Scientist: The target is hemerythrin from Acidobacteriota, possibly a single domain of it: MDAFTLLKNDHAEAADVLQKLAATDEDAAAERQQLFNKLKTALDIHAHIEETIFYPVLKQEAETREITLEAYDEHKEIKDLLKQLSGTEPTGNAWDNLVGDLKRTVEHHVKEEETEMFPKASAVFSQQQLEDLGTRMQQEKQRQQQQKAASAR

The starting design is an 88-residue minibinder: NVEREMQEVRKLLYEIDDRAMEAKSELFQRSREGDERIKRKIRQLRKIIRLVRYAFRLMRQGGPSEDLVRLLRRIVEILRRYLEAVLQ

The predicted pose of the binder on its target:
């Protein structure tokens, strides 16, 4: 599985959870908390593999440097929103505004990666390089998932 | 009231963000030929988007106040003018 396929699958998972979270009734505090925890875990692991494996490689290439720096900035925004949501009661206007901001920011991030970054990267990197990156990211993703599962015990 | 004005500013920032993102996507599709003018516009749109994110951060960190509303409305005006100049 190459890097693009792995990351697009992560994007689809995050988008599905985020859509469900945004669609919850305003009184559904327990459901909101469960969906948010799932979303935060998925986005944290996704950002981690991108920032430690994928982005460093892309940042070295002139063709992908600028869009990669933009992606780092978007990750910072997403992390700030996740942190604020973690400290916010899962009902009320503050939560709703933060979820709306998060959904918009994630959607723009995914759109920029899939419509601009990935096409630029495919013109610079060979299919073998993309498969090697995908293997490294999949291994790190599994390691992160195991660590989070062990901490939840 | 201040709360209503903050929601109005939020909506205006969303509109600027949407317009900048859509324009950047359209210009990127057209940049197949490597036109330096298009590349420059894409970079300007990235700057606008970054400044919109900064404005959202100010909104989240500050409480509703007349001073914050006034600052954010000035930022919205500057960003709107920049976006229009880029899209010309």
């Amino acid at each position: 599985m190459d890097a693009f396929t792995l990351l697009k699958n992560d994007h689809a998972e995050a988008a599905d959870v985020l859509q469900k979270l945004a669609a919850t009734d305003e009184d559904a505090a327990a459901e909101r908390q469960q969906l948010f925890n799932k979303l935060k875990t998925a986005l944290d692991i996704h950002a981690h593999i991108e920032e430690t494996i994928f982005y460093p490689v892309l940042k070295q290439e002139a063709e992908t440097r600028e869009i990669t720096l933009e992606a780092y900035d978007e990750h910072k925004e997403i992390k700030d929103l996740l942190k604020q949501l973690s400290g916010t009661e899962p009902t009320g206007n503050a939560w709703d505004n933060l979820v709306g901001d998060l959904k918009r920011t994630v959607e723009h991030h995914v759109k920029e990666e899939e419509t601009e970054m990935f096409p630029k990267a495919s013109a610079v990197f060979s299919q073998q390089q993309l498969e090697d990156l995908g293997t490294r990211m999949q291994q790190e993703k599994q390691r992160q998932q195991q660590q989070k599962a062990a901490s939840a015990r | 009231n201040v709360e209503r004005e903050m929601q109005e500013v939020r909506k205006l920032l969303y509109e600027i963000d949407d317009r900048a993102m859509e324009a950047k996507s359209e210009l990127f599709q057209r940049s197949r030929e490597g036109d330096e003018r298009i590349k420059r516009k894409i970079r300007q749109l990235r700057k606008i988007i970054r400044l919109v994110r900064y404005a959202f951060r100010l909104m989240r960190q500050g409480g509703p106040s007349e001073d914050l509303v006034r600052l954010l409305r000035r930022i919205v005006e500057i960003l709107r003018r920049y976006l229009e100049a880029v899209l010309q």

Where do they meet?

Colleague: The binder's first two helices lie against a helical, largely acidic face of the target. Helix 1 meets the target's Asp101, Arg104, His108 and Glu112, while helix 2 reaches Glu66, Glu70, Glu74, Glu77 and Glu116. All structures and binding effects here are computed, not measured.

Scientist: What do the binder mutations p.Ile42Phe, p.Arg43Lys and p.Arg53Lys do in the first round?

Colleague: Predicted binding is essentially unchanged, so the starting design stays. Phe42 leans more fully on the target's Glu116, and position 43 still makes no lasting contact. Lys53 keeps the salt bridge to Glu74 but loses Glu70.

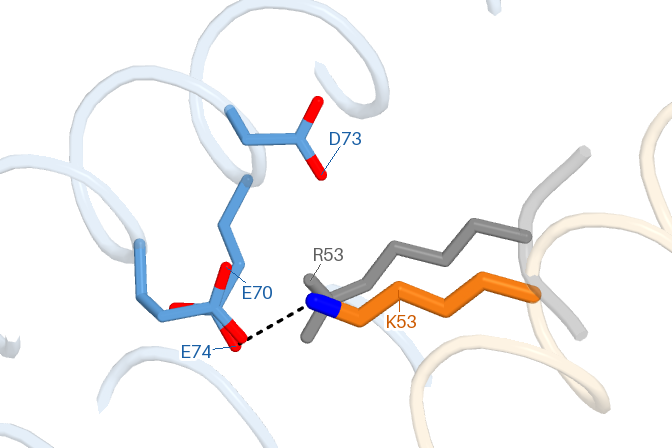
The p.Arg53Lys site near target Glu70, Asp73 and Glu74, with the old side chain gray, the new one orange and target residues blue. The close-ups each come from a single predicted structure, whose polar contacts are dashed; a bond that most other predictions lack is treated as absent in the text.

Scientist: What about p.Asp17Phe with p.Phe28Tyr?

Colleague: The calculation disfavors them. Phe17 still touches the target's His108 but cannot hydrogen-bond to it as aspartate does. Tyr28 keeps Glu116 while losing Thr115 and Lys120. Either loss could matter.

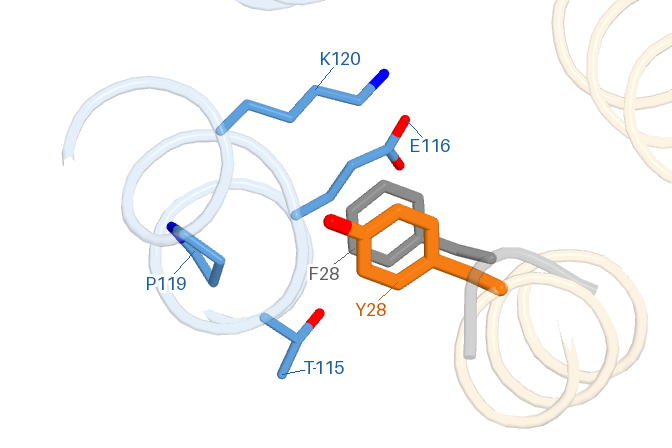
The p.Phe28Tyr site beside target Thr115, Glu116 and Lys120.

Scientist: And p.Arg46Gln with p.Ile49Gln?

Colleague: That variant is less likely to bind, by the model. Arg46's salt bridges to the target's Glu66 and Glu116 give way to a hydrogen bond with Glu116. Gln49 gains a hydrogen bond to His108, which perhaps cannot make up for the missing charge.

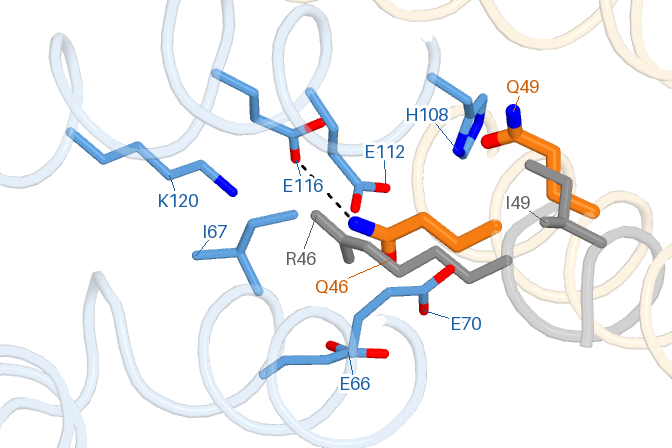
Mutations p.Arg46Gln and p.Ile49Gln near target Glu66, Glu70, His108 and Glu116.

Scientist: How does the pair p.Arg46Glu and p.Arg50Phe fare?

Colleague: It is predicted to impair binding severely, and the binder cannot be placed reliably. Glu46 would probably be repelled by the target's Glu66 and Glu116, while Phe50 removes a positive charge near Glu70.

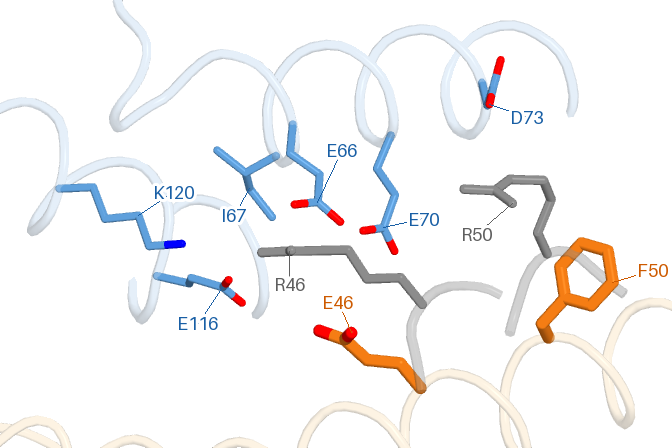
Mutations p.Arg46Glu and p.Arg50Phe with target Glu66, Glu70 and Glu116.

Scientist: Take p.Gln7Asn with p.Arg60Thr.

Colleague: They are disfavored by the calculation. Position 7 only grazes the target's Asn97 either way. Arg60 pairs with Glu77 and lies along Leu81 and Gln84, whereas the short, neutral threonine manages just a backbone hydrogen bond with Gln84. The binder's Arg53 also loses its bridge to Glu70.

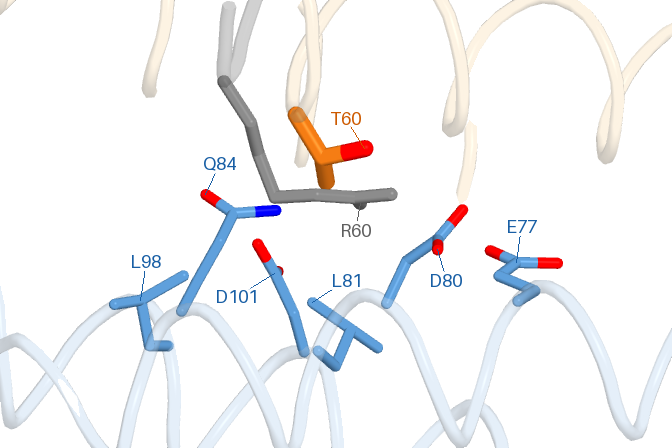
The p.Arg60Thr site near target Glu77, Leu81 and Gln84.

Scientist: What happens with p.Lys24Arg and p.Arg46Glu?

Colleague: The model finds binding far less likely, with no trustworthy placement. Arg24 retains the charge that Lys24 offers the target's Glu112 and Glu116, so the charge reversal at 46 is the likelier cause, though it is not isolated.

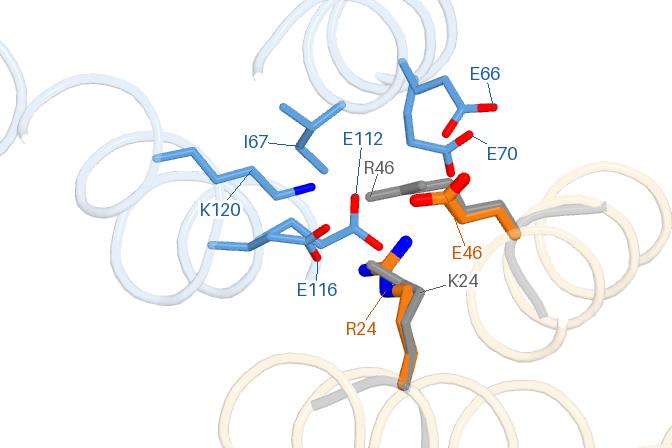
Mutations p.Arg46Glu and p.Lys24Arg, laid onto the earlier design's pose, near target Glu66, Glu112 and Glu116.

Scientist: And p.Arg46Glu with p.Arg60His?

Colleague: These are strongly disfavored by the calculation, and the arrangement of the complex is uncertain. Besides the reversal at 46, histidine is shorter than arginine and mostly neutral, probably a poor partner for the target's Glu77.

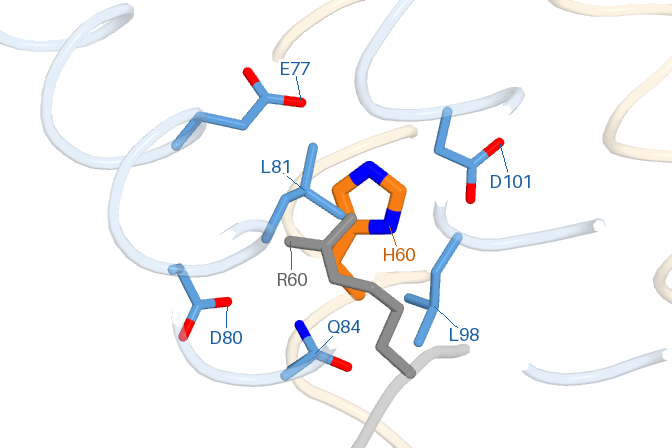
The p.Arg60His site with target Glu77, Asp80 and Leu81.

Scientist: What about p.Arg57Asn and p.Arg60Phe?

Colleague: They are predicted to impair binding greatly, leaving no dependable complex. Both remove positive charge near the target's Glu77, which Arg57 brushes and Arg60 pairs with. The starting design remains the best design so far.

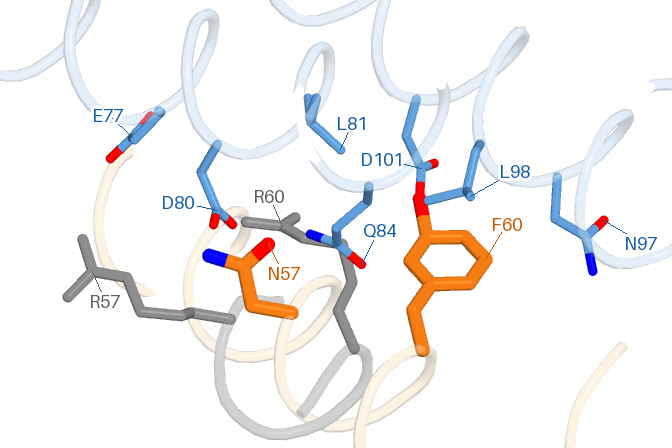
Mutations p.Arg60Phe and p.Arg57Asn near target Glu77, Leu81 and Gln84.

Scientist: How do p.Arg53Gln and p.Gln61Asn compare?

Colleague: This variant is more likely to bind, by the model, and becomes the best design so far. The contacts do not readily explain it. Gln53 gives up the bridges to the target's Glu70 and Glu74, and Asn61 merely skims Gln84. Elsewhere, the binder's Asp17 gains a salt bridge to the target's Arg104.

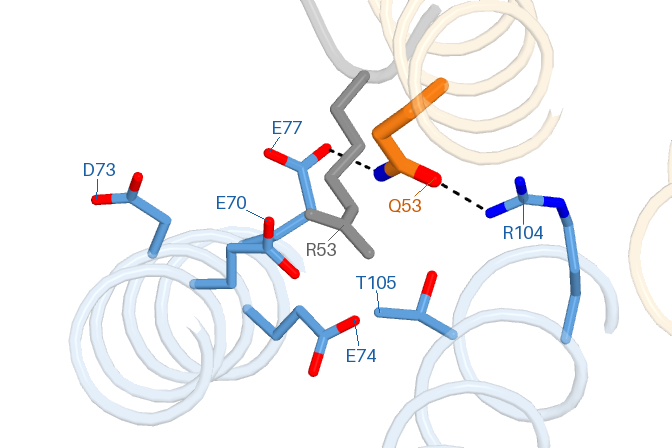
The p.Arg53Gln site among target Glu70, Glu74, Glu77 and Arg104.

Scientist: From there, what do p.Asp17Tyr, p.Lys24Gln and p.Arg50Lys do?

Colleague: The calculation favors them, and they are carried forward. Tyr17 rests against the target's Arg104 and trades the salt bridge for a hydrogen bond to its backbone. Lys50 bridges Glu74 as well as Glu70, while Gln24 gives up the bridges to Glu112 and Glu116. The binder's Arg10 and Tyr14 gain hydrogen bonds to Asn97. Helix 1 may be better seated, but no single mutation can take the credit.

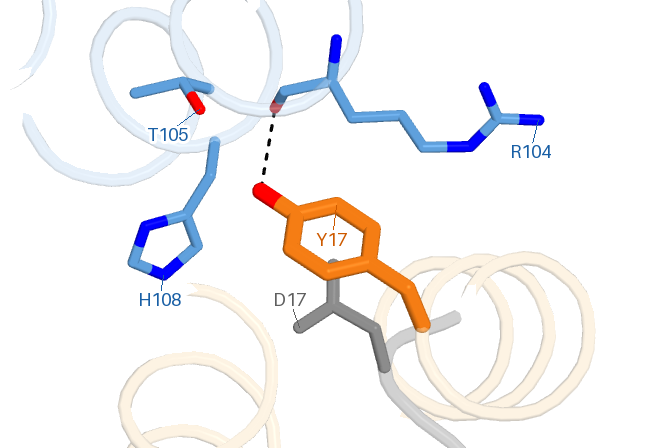
The p.Asp17Tyr site beside target Arg104, Thr105 and His108.

Scientist: What comes of p.Met21Asn with p.Arg46Lys?

Colleague: Predicted binding hardly moves, and they are not kept. Asn21 retains the target's His108 but loses Glu107 and Lys111. Lys46 preserves the bridges that Arg46 now makes to Glu112 and Glu116 and adds Glu70, suggesting either positive side chain serves here.

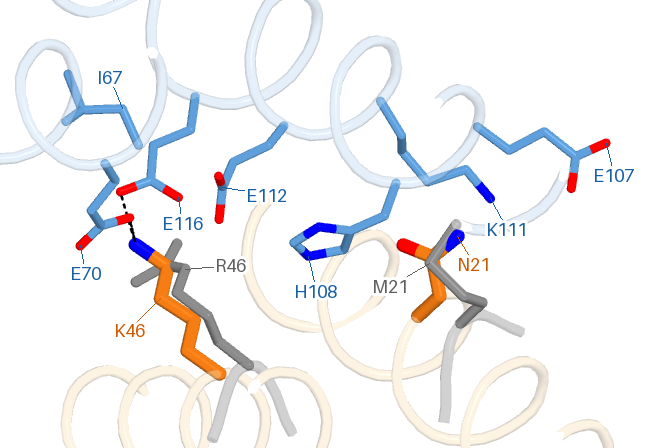
Mutations p.Arg46Lys and p.Met21Asn near target Glu70, His108, Glu112 and Glu116.

Scientist: And p.Lys50Glu with p.Arg60Ile?

Colleague: Binding becomes much less likely, by the model, which settles on no reliable placement. Glu50 would face the target's Glu70 and Glu74 with like charge. Ile60 cannot reproduce arginine's bridges to Glu77 and Asp80. The pair is dropped.

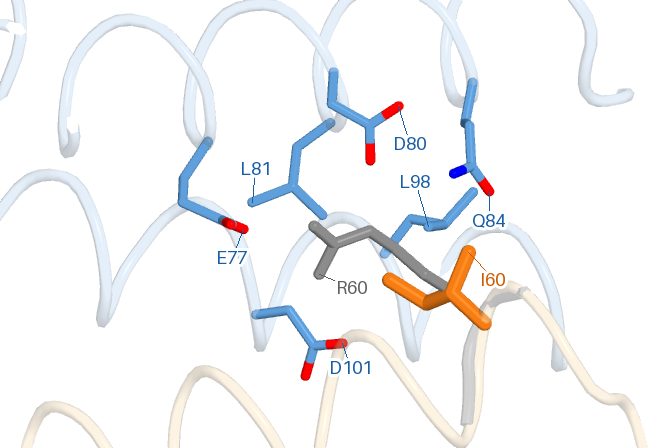
Mutation p.Arg60Ile, laid onto the earlier design's pose, near target Glu77, Asp80 and Leu81.

Scientist: What about p.Phe28Val with p.Gln53Arg?

Colleague: They are predicted to improve binding, giving a new best design so far. The smaller Val28 touches the target's Glu116 as well as Thr115. Where Gln53 makes only glancing contacts, Arg53 bridges Glu74, lies against Thr105 and hydrogen-bonds to His108. Removing this arginine was also part of a favored pair, so its value may depend on its surroundings.

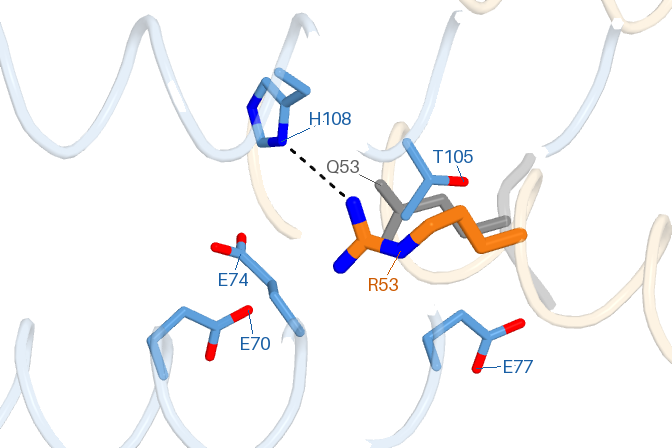
The p.Gln53Arg site with target Glu74, Thr105 and His108.

Scientist: How do p.Tyr14Glu and p.Phe56Trp fare?

Colleague: The calculation has no clear preference, so neither is adopted. Glu14 loses tyrosine's hydrogen bonds to the target's Asn97 and Asp101 but forms a salt bridge with Arg104. Trp56 keeps Asp101 and also reaches Arg104. Gains and losses may cancel.

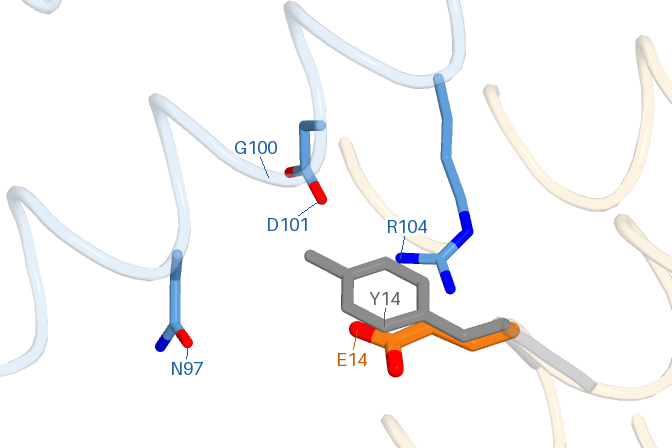
The p.Tyr14Glu site near target Asn97, Gly100, Asp101 and Arg104.

Scientist: And p.Met21Ala with p.Phe56Leu?

Colleague: This pair is favored by the calculation and is kept. Ala21 loses methionine's contact with the target's Glu107 and scarcely reaches His108, while Leu56 sits against Asp101 as phenylalanine does. Smaller side chains might ease crowding, but the contacts do not account for the gain.

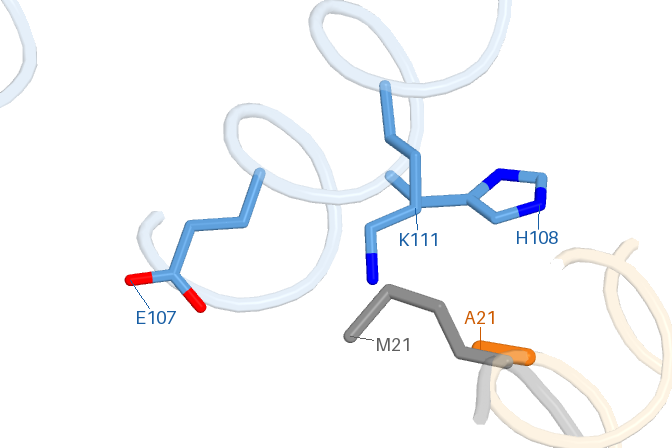
The p.Met21Ala site facing target Glu107, His108 and Lys111.

Scientist: What do p.Gln7Met, p.Leu56Ile and p.Arg60Lys do?

Colleague: Together they are predicted to impair binding sharply, and are discarded. Met7 loses the hydrogen bond to the target's Asn97, and Ile56 loses contact with Asp101. Lys60 holds only Gln84, giving up arginine's bridges to Glu77, Asp80 and Asp101 and its contacts with Leu81 and Leu98. Charge alone may not suffice there, since arginine's broad tip can engage several acids at once.

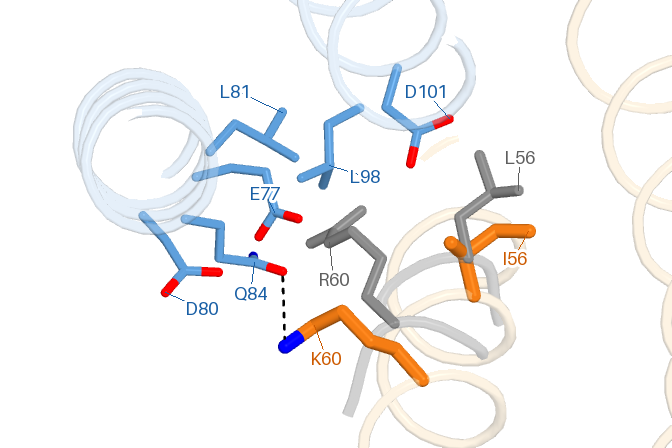
Mutations p.Arg60Lys and p.Leu56Ile near target Glu77, Asp80, Gln84 and Asp101.

Scientist: Which design is best overall?

Colleague: The one reached with p.Met21Ala and p.Phe56Leu. It also carries p.Asp17Tyr, p.Lys24Gln, p.Phe28Val, p.Arg50Lys and p.Gln61Asn, with Arg53 restored. By the model, it is far more likely to bind than the start, and its interface is predicted with confidence.

Its sequence is: NVEREMQEVRKLLYEIYDRAAEAQSELVQRSREGDERIKRKIRQLRKIIKLVRYALRLMRNGGPSEDLVRLLRRIVEILRRYLEAVLQ

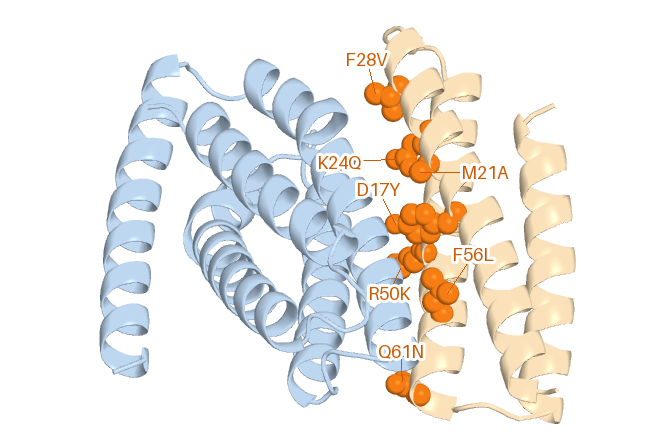
The final complex, with the target pale blue, the binder pale orange and side chains that differ from the start as orange spheres.

Scientist: So what does this target want from a binder?

Colleague: The predictions favor positive charge along helix 2: arginine or lysine at 46 for the target's Glu112 and Glu116, Lys50 for Glu70, and Arg57 for Glu77. Arg53 pairs with Glu74 but seems more negotiable. Position 60 appears to need arginine, reaching Glu77, Asp80 and Asp101 while lying along Leu81 and Leu98. Every variant replacing it fares worse, though always with other mutations present.

On helix 1, the favored design has Gln7 and Arg10 at the target's Asn97 and Asp101, Tyr14, Tyr17 and Asp18 around Arg104, and Gln24 hydrogen-bonding to His108, Glu112 and Glu116. Modest nonpolar side chains suit binder positions 21, 28 and 56. The predictions argue against acids at 46 or 50, and against removing the charge at 46 or the arginine at 60.